A phenylalanine on a helix of the target, a bacterial nucleoside-diphosphate kinase, sits among leucines with a lysine and a glutamate close by. The binder set against this site is a 123-residue nanobody. All structures here are computed, and so is every verdict on whether a change strengthens, weakens or preserves binding; nothing is measured.

Target sequence: MTESILLIVKPDGMVKGLAGHVLRRFEETDLKLVGARLAKVTAQLAATHYHHLREKPFFEELINFITGKLYAGQDTVLAFAYTGEDAVRKARAIAGATNPEEADYRSIRGSFGRVTTKGVFENVVHVSSDAIEGEREIKLWFRPEEITTDLFPAVTSGGHSAWADPGGPKTRTGPWPEQNLLS

Starting binder: EVQLVESGGGLVQPGGSLTLSCAASGFTVSSNAMAWYRQAPGKKRELVAGIFSGGSTFYMDSVKGRFTISRDNAKNSVYLQMNSLRAEDTAVYYCATAEYEEAIGFENGPDLWGQGTLVTVSS

Numbering runs sequentially along each chain, with no antibody scheme. At the start, the binder's CDR3 covers that phenylalanine, target F58, while its CDR2 lies against target N99, E102 and F121.

## Trial 1

Upon F58S+F106H, the complex is predicted to form far less readily. In the starting design, binder F58 rests on target F121, and binder F106 on target F58, E61 and L62. The variant cannot be placed reliably. Both changes trade hydrophobic surface for polarity, and either could be responsible.

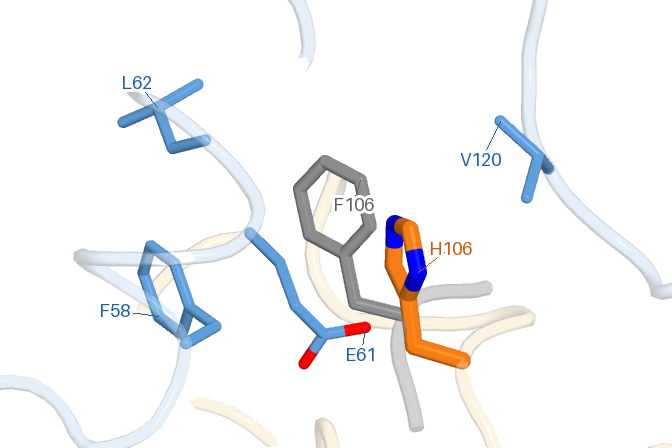
F106H overlaid on the earlier pose, with the old side chain gray, the new one orange, and target F58, E61, L62 and V120 blue. Each close-up shows one of several predicted models, with close polar atoms joined by dashes; the text counts only contacts that most of the models share.

## Trial 2

For the F52Y variant, the computed strength of binding grows sharply, and it becomes the working design. This CDR2 ring stays on target F121 but leaves N99 as the pose shifts. Binder S56 gains a backbone hydrogen bond to target E102, binder F58 reaches target G119, and binder Y100 reaches target K56. The hydroxyl has no evident partner, so the benefit may come from reseating the binder.

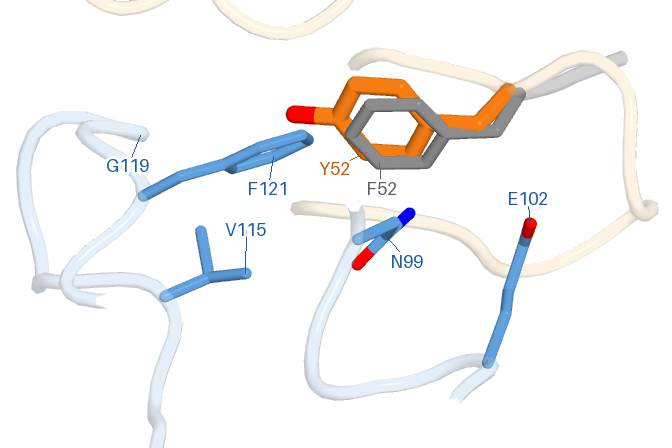
F52Y, with the old binder overlaid on the new pose, near target N99, E102 and F121.

## Trial 3

Judged against the working design, A98S confers diminished predicted binding and is set aside. Neither residue at this CDR3 position steadily touches the target. Binder L47 gains contact with target K118, and binder Y100 a hydrogen bond to target K56, but binder E99 loses its salt bridge to K56. That loss may outweigh the gains.

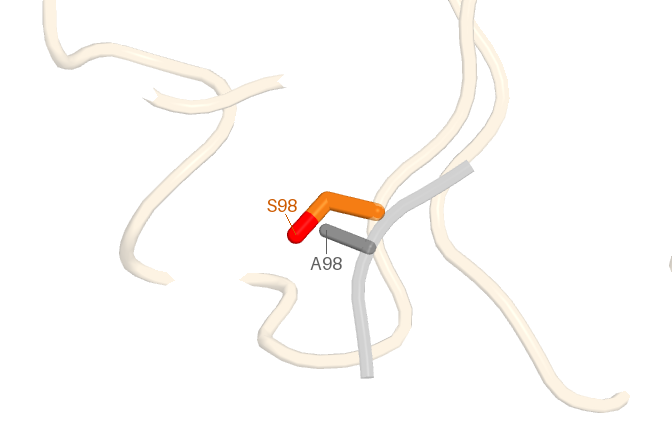
A98S, with no target residue near enough to draw.

## Trial 4

The G55K+N108M variant is a keeper, modelled to bind better, and is now the working design. In CDR2, G55 gives up a backbone hydrogen bond to target E102, which K55 only grazes. In CDR3, M108 retains the contact with target P57 and the backbone hydrogen bond to E61. A positive charge near glutamate or a greasier neighbor for proline could help, but the contacts do not explain the gain.

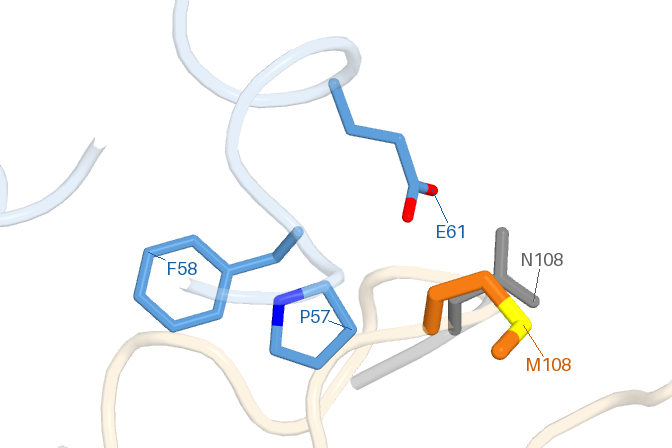
N108M beside target P57, F58 and E61.

## Trial 5

With F106I, the modelled binder appears to hold the target far less tightly. Binder F106 lies against target F58, E61, L62 and V120, whereas the isoleucine variant has no dependable placement. A shorter, branched side chain probably cannot cover this patch as a flat ring does.

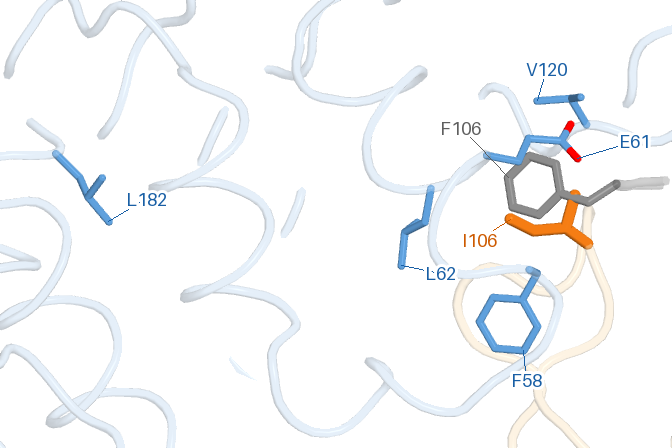
F106I among target F58, E61, L62, V120 and L182.

## Trial 6

Introducing A103F keeps predicted affinity about the same, so the working design retains alanine. In CDR3, A103 touches target F58. The phenylalanine also reaches target L53 and L62, and binder F106 picks up target F65. There appears to be room for a ring, though the contacts leave unclear why it brings no gain.

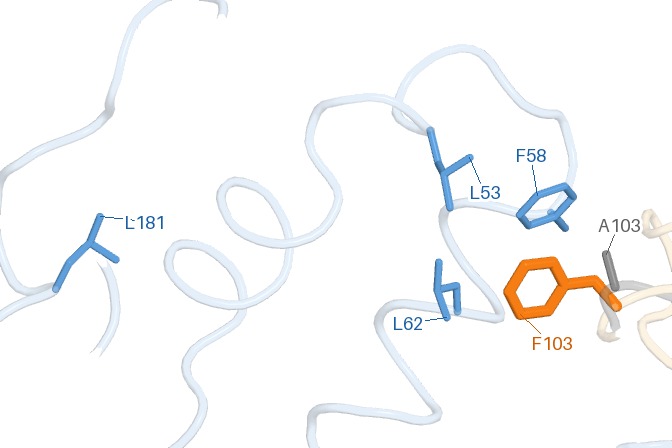
A103F beside target L53, F58, L62 and L181.

## Trial 7

Upon E99R, the complex is expected to form much less readily. Binder E99 in CDR3 makes a salt bridge with target K56, and no convincing pose emerges with arginine. Reversing the charge likely turns attraction into repulsion.

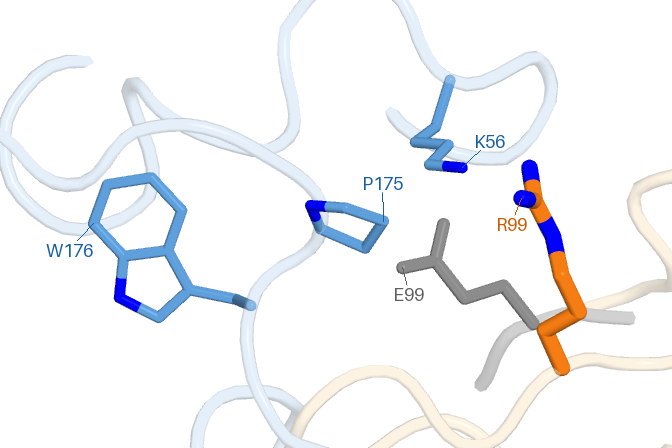
E99R overlaid on the earlier pose, near target K56, P175 and W176.

## Trial 8

For the G54H variant, predicted binding strength shrinks greatly. Binder G54 in CDR2 makes a backbone hydrogen bond to target E102. Histidine also hydrogen bonds to that glutamate and presses against it, but binder S56 loses its own backbone bond there. The added bulk may disturb a turn that suits glycine.

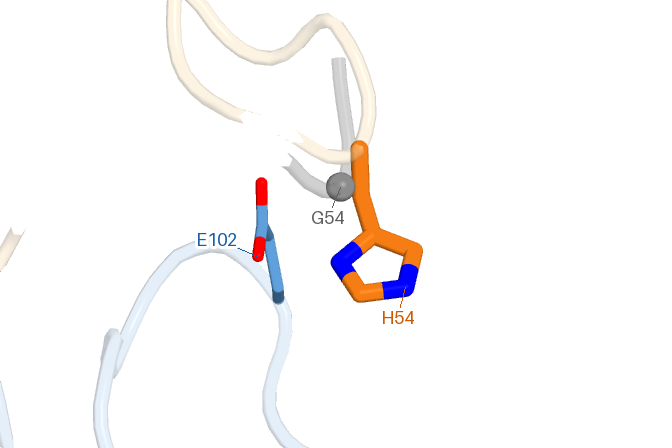
G54H beside target E102.

## Trial 9

Judged against the working design, F58P confers much weaker computed binding. Binder F58 in CDR2 spreads over target V115, T117, K118 and G119, while proline meets target F121 in a different pose. Losing the ring plausibly removes an anchor, and proline may also strain the backbone.

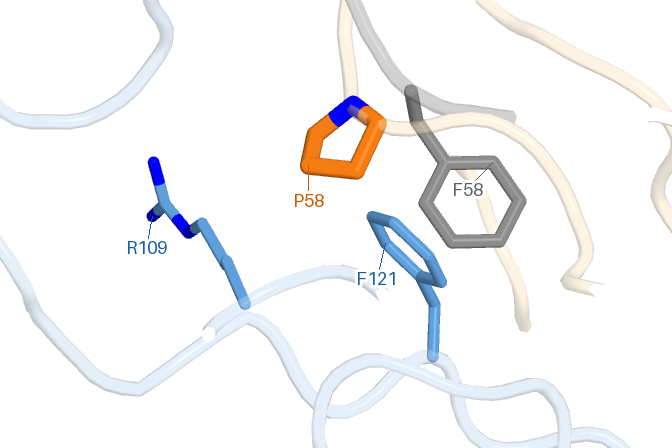
F58P, with the old binder overlaid on the new pose, near target R109 and F121.

## Trial 10

The G105Q+F106Y variant is one to drop, predicted to bind far worse. Binder G105 skims target K118, G119 and V120, next to the largely nonpolar patch under binder F106. The variant finds no reliable pose. Glutamine may crowd the loop, or the tyrosine hydroxyl may be costly to bury; the trial cannot separate these.

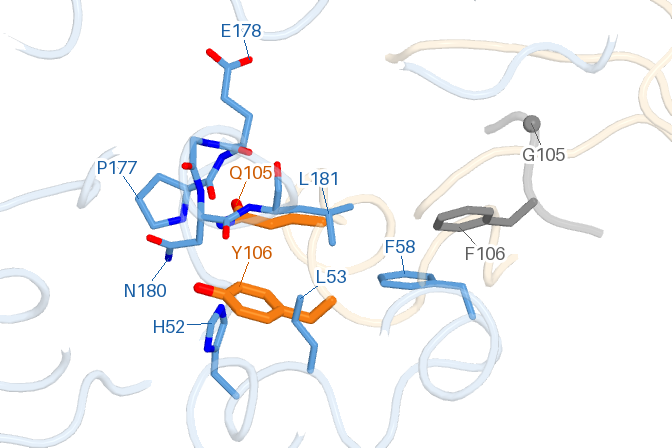
G105Q+F106Y overlaid on the earlier pose, near target H52, L53, F58 and P177 through L181.

## Trial 11

With E107G+M108F, the binder appears in the prediction to grip much less tightly. Both original residues make backbone hydrogen bonds to target E61, and binder M108 leans on target P57. The variant's placement is uncertain. Glycine could loosen this stretch of backbone, or the rigid ring could fit poorly where methionine bends.

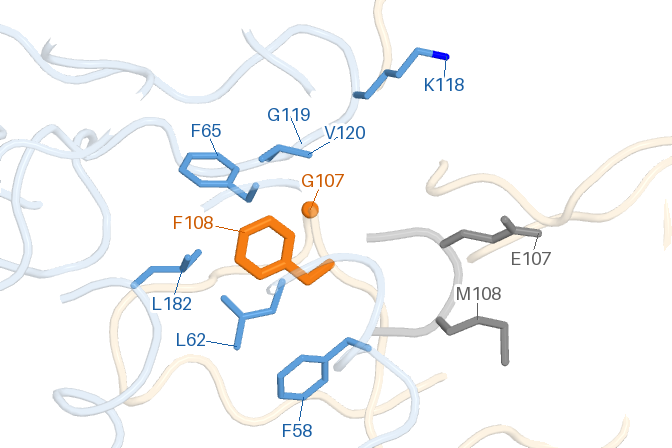
E107G+M108F overlaid on the earlier pose, near target F58, L62, F65 and V120.

## Trial 12

Introducing Y100L lowers predicted affinity steeply. Binder Y100 in CDR3 nestles against target L53, K56, F58 and E178, and the leucine variant cannot be positioned with confidence. Hydrophobicity alone seems insufficient here without the reach and flat face of tyrosine.

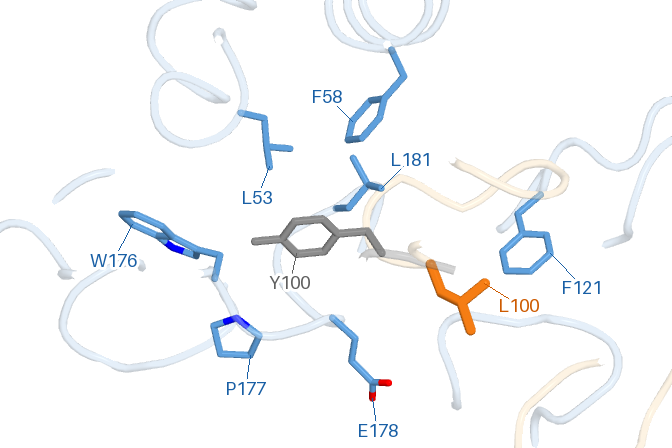
Y100L overlaid on the earlier pose, near target L53, F58, W176 and E178.

## Trial 13

Upon Y52F+P110A, the complex is computed to form far less readily, with no trustworthy pose. In the working design, binder Y52 sits on target F121 and binder P110 just brushes target P57. Trial 2 makes the lost hydroxyl a likely cause, although removing proline may also relax CDR3.

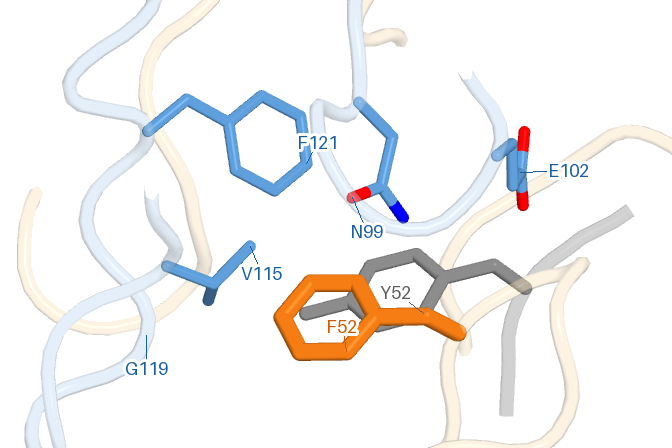
Y52F near target N99, E102, V115, G119 and F121.

## Trial 14

For the S56F+P110M variant, modelled binding strength falls a long way. Binder S56 hydrogen bonds to target N99 and E102, which a phenylalanine side chain cannot do. That is a plausible cause, but the variant's pose is unresolved, and the simultaneous loss of binder P110 beside target P57 may contribute.

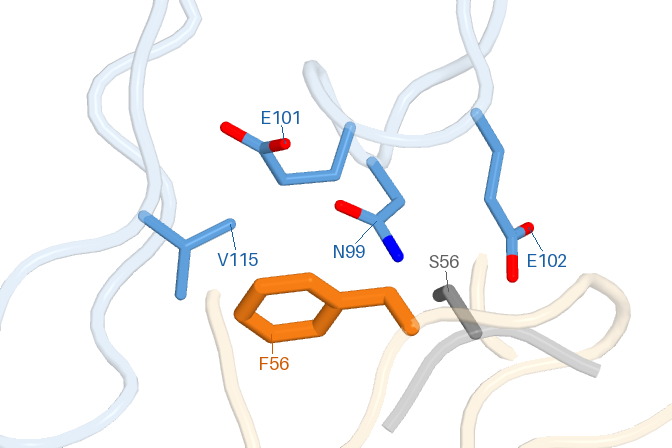
S56F beside target N99, E101, E102 and V115.

## Trial 15

Judged against the working design, F58N confers greatly diminished predicted binding. Like proline, asparagine gives up the contacts with target V115, T117, K118 and G119 and meets F121 in another pose. The same result from such different replacements suggests that the ring itself matters.

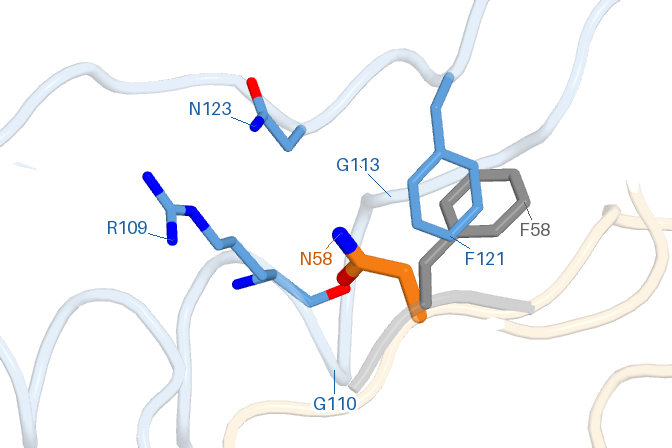
F58N, with the old binder overlaid on the new pose, near target R109, F121 and N123.

## Trial 16

The D111E variant is dropped, as it is expected to bind far worse. Binder D111 in CDR3 forms a salt bridge with target K56, while glutamate yields no settled placement. The charge is unchanged, so side-chain length and geometry probably matter.

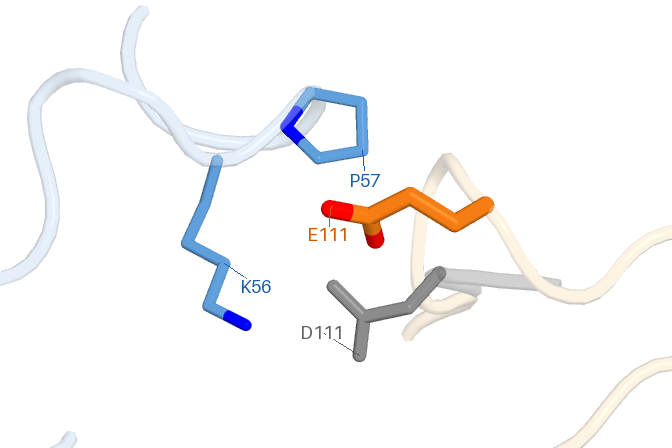
D111E overlaid on the earlier pose, beside target K56 and P57.

## What the target wants

The best design of the series carries F52Y+G55K+N108M. Its interface is confidently modelled, and it is predicted to bind far better than the start.

Final sequence: EVQLVESGGGLVQPGGSLTLSCAASGFTVSSNAMAWYRQAPGKKRELVAGIYSGKSTFYMDSVKGRFTISRDNAKNSVYLQMNSLRAEDTAVYYCATAEYEEAIGFEMGPDLWGQGTLVTVSS

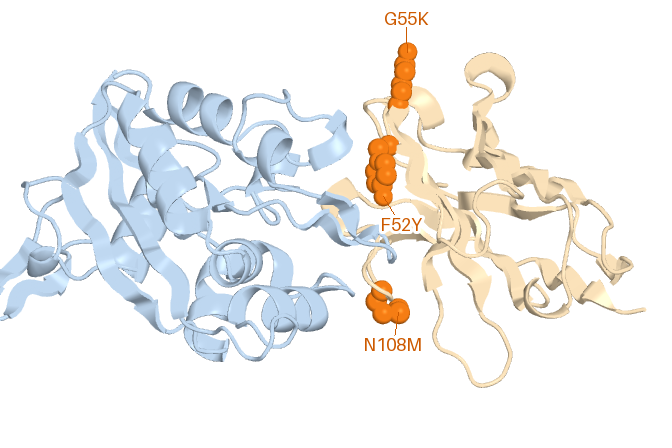
The whole final complex, with the target pale blue, the binder pale orange, and the side chains changed by F52Y+G55K+N108M as orange spheres.

In CDR3, the predictions favor aromatic rings at binder Y100 and F106, covering the patch around target F58, and acidic side chains at binder E99 and D111, paired with target K56. The backbone at binder positions 107 and 108 holds target E61, and binder position 103 accepts either alanine or phenylalanine.

In CDR2, they favor tyrosine at 52 against target F121, phenylalanine at 58 over the target stretch from V115 to G119, and the small G54 and S56 for hydrogen bonding to target E102. Binder K55 and M108 are supported only as a pair.

The predictions argue against replacing the interface rings with smaller side chains, reversing the charge at 99, lengthening the acid at 111 or adding bulk at 54. Even binder position 98, which makes no steady target contact, is better left as alanine than changed to serine.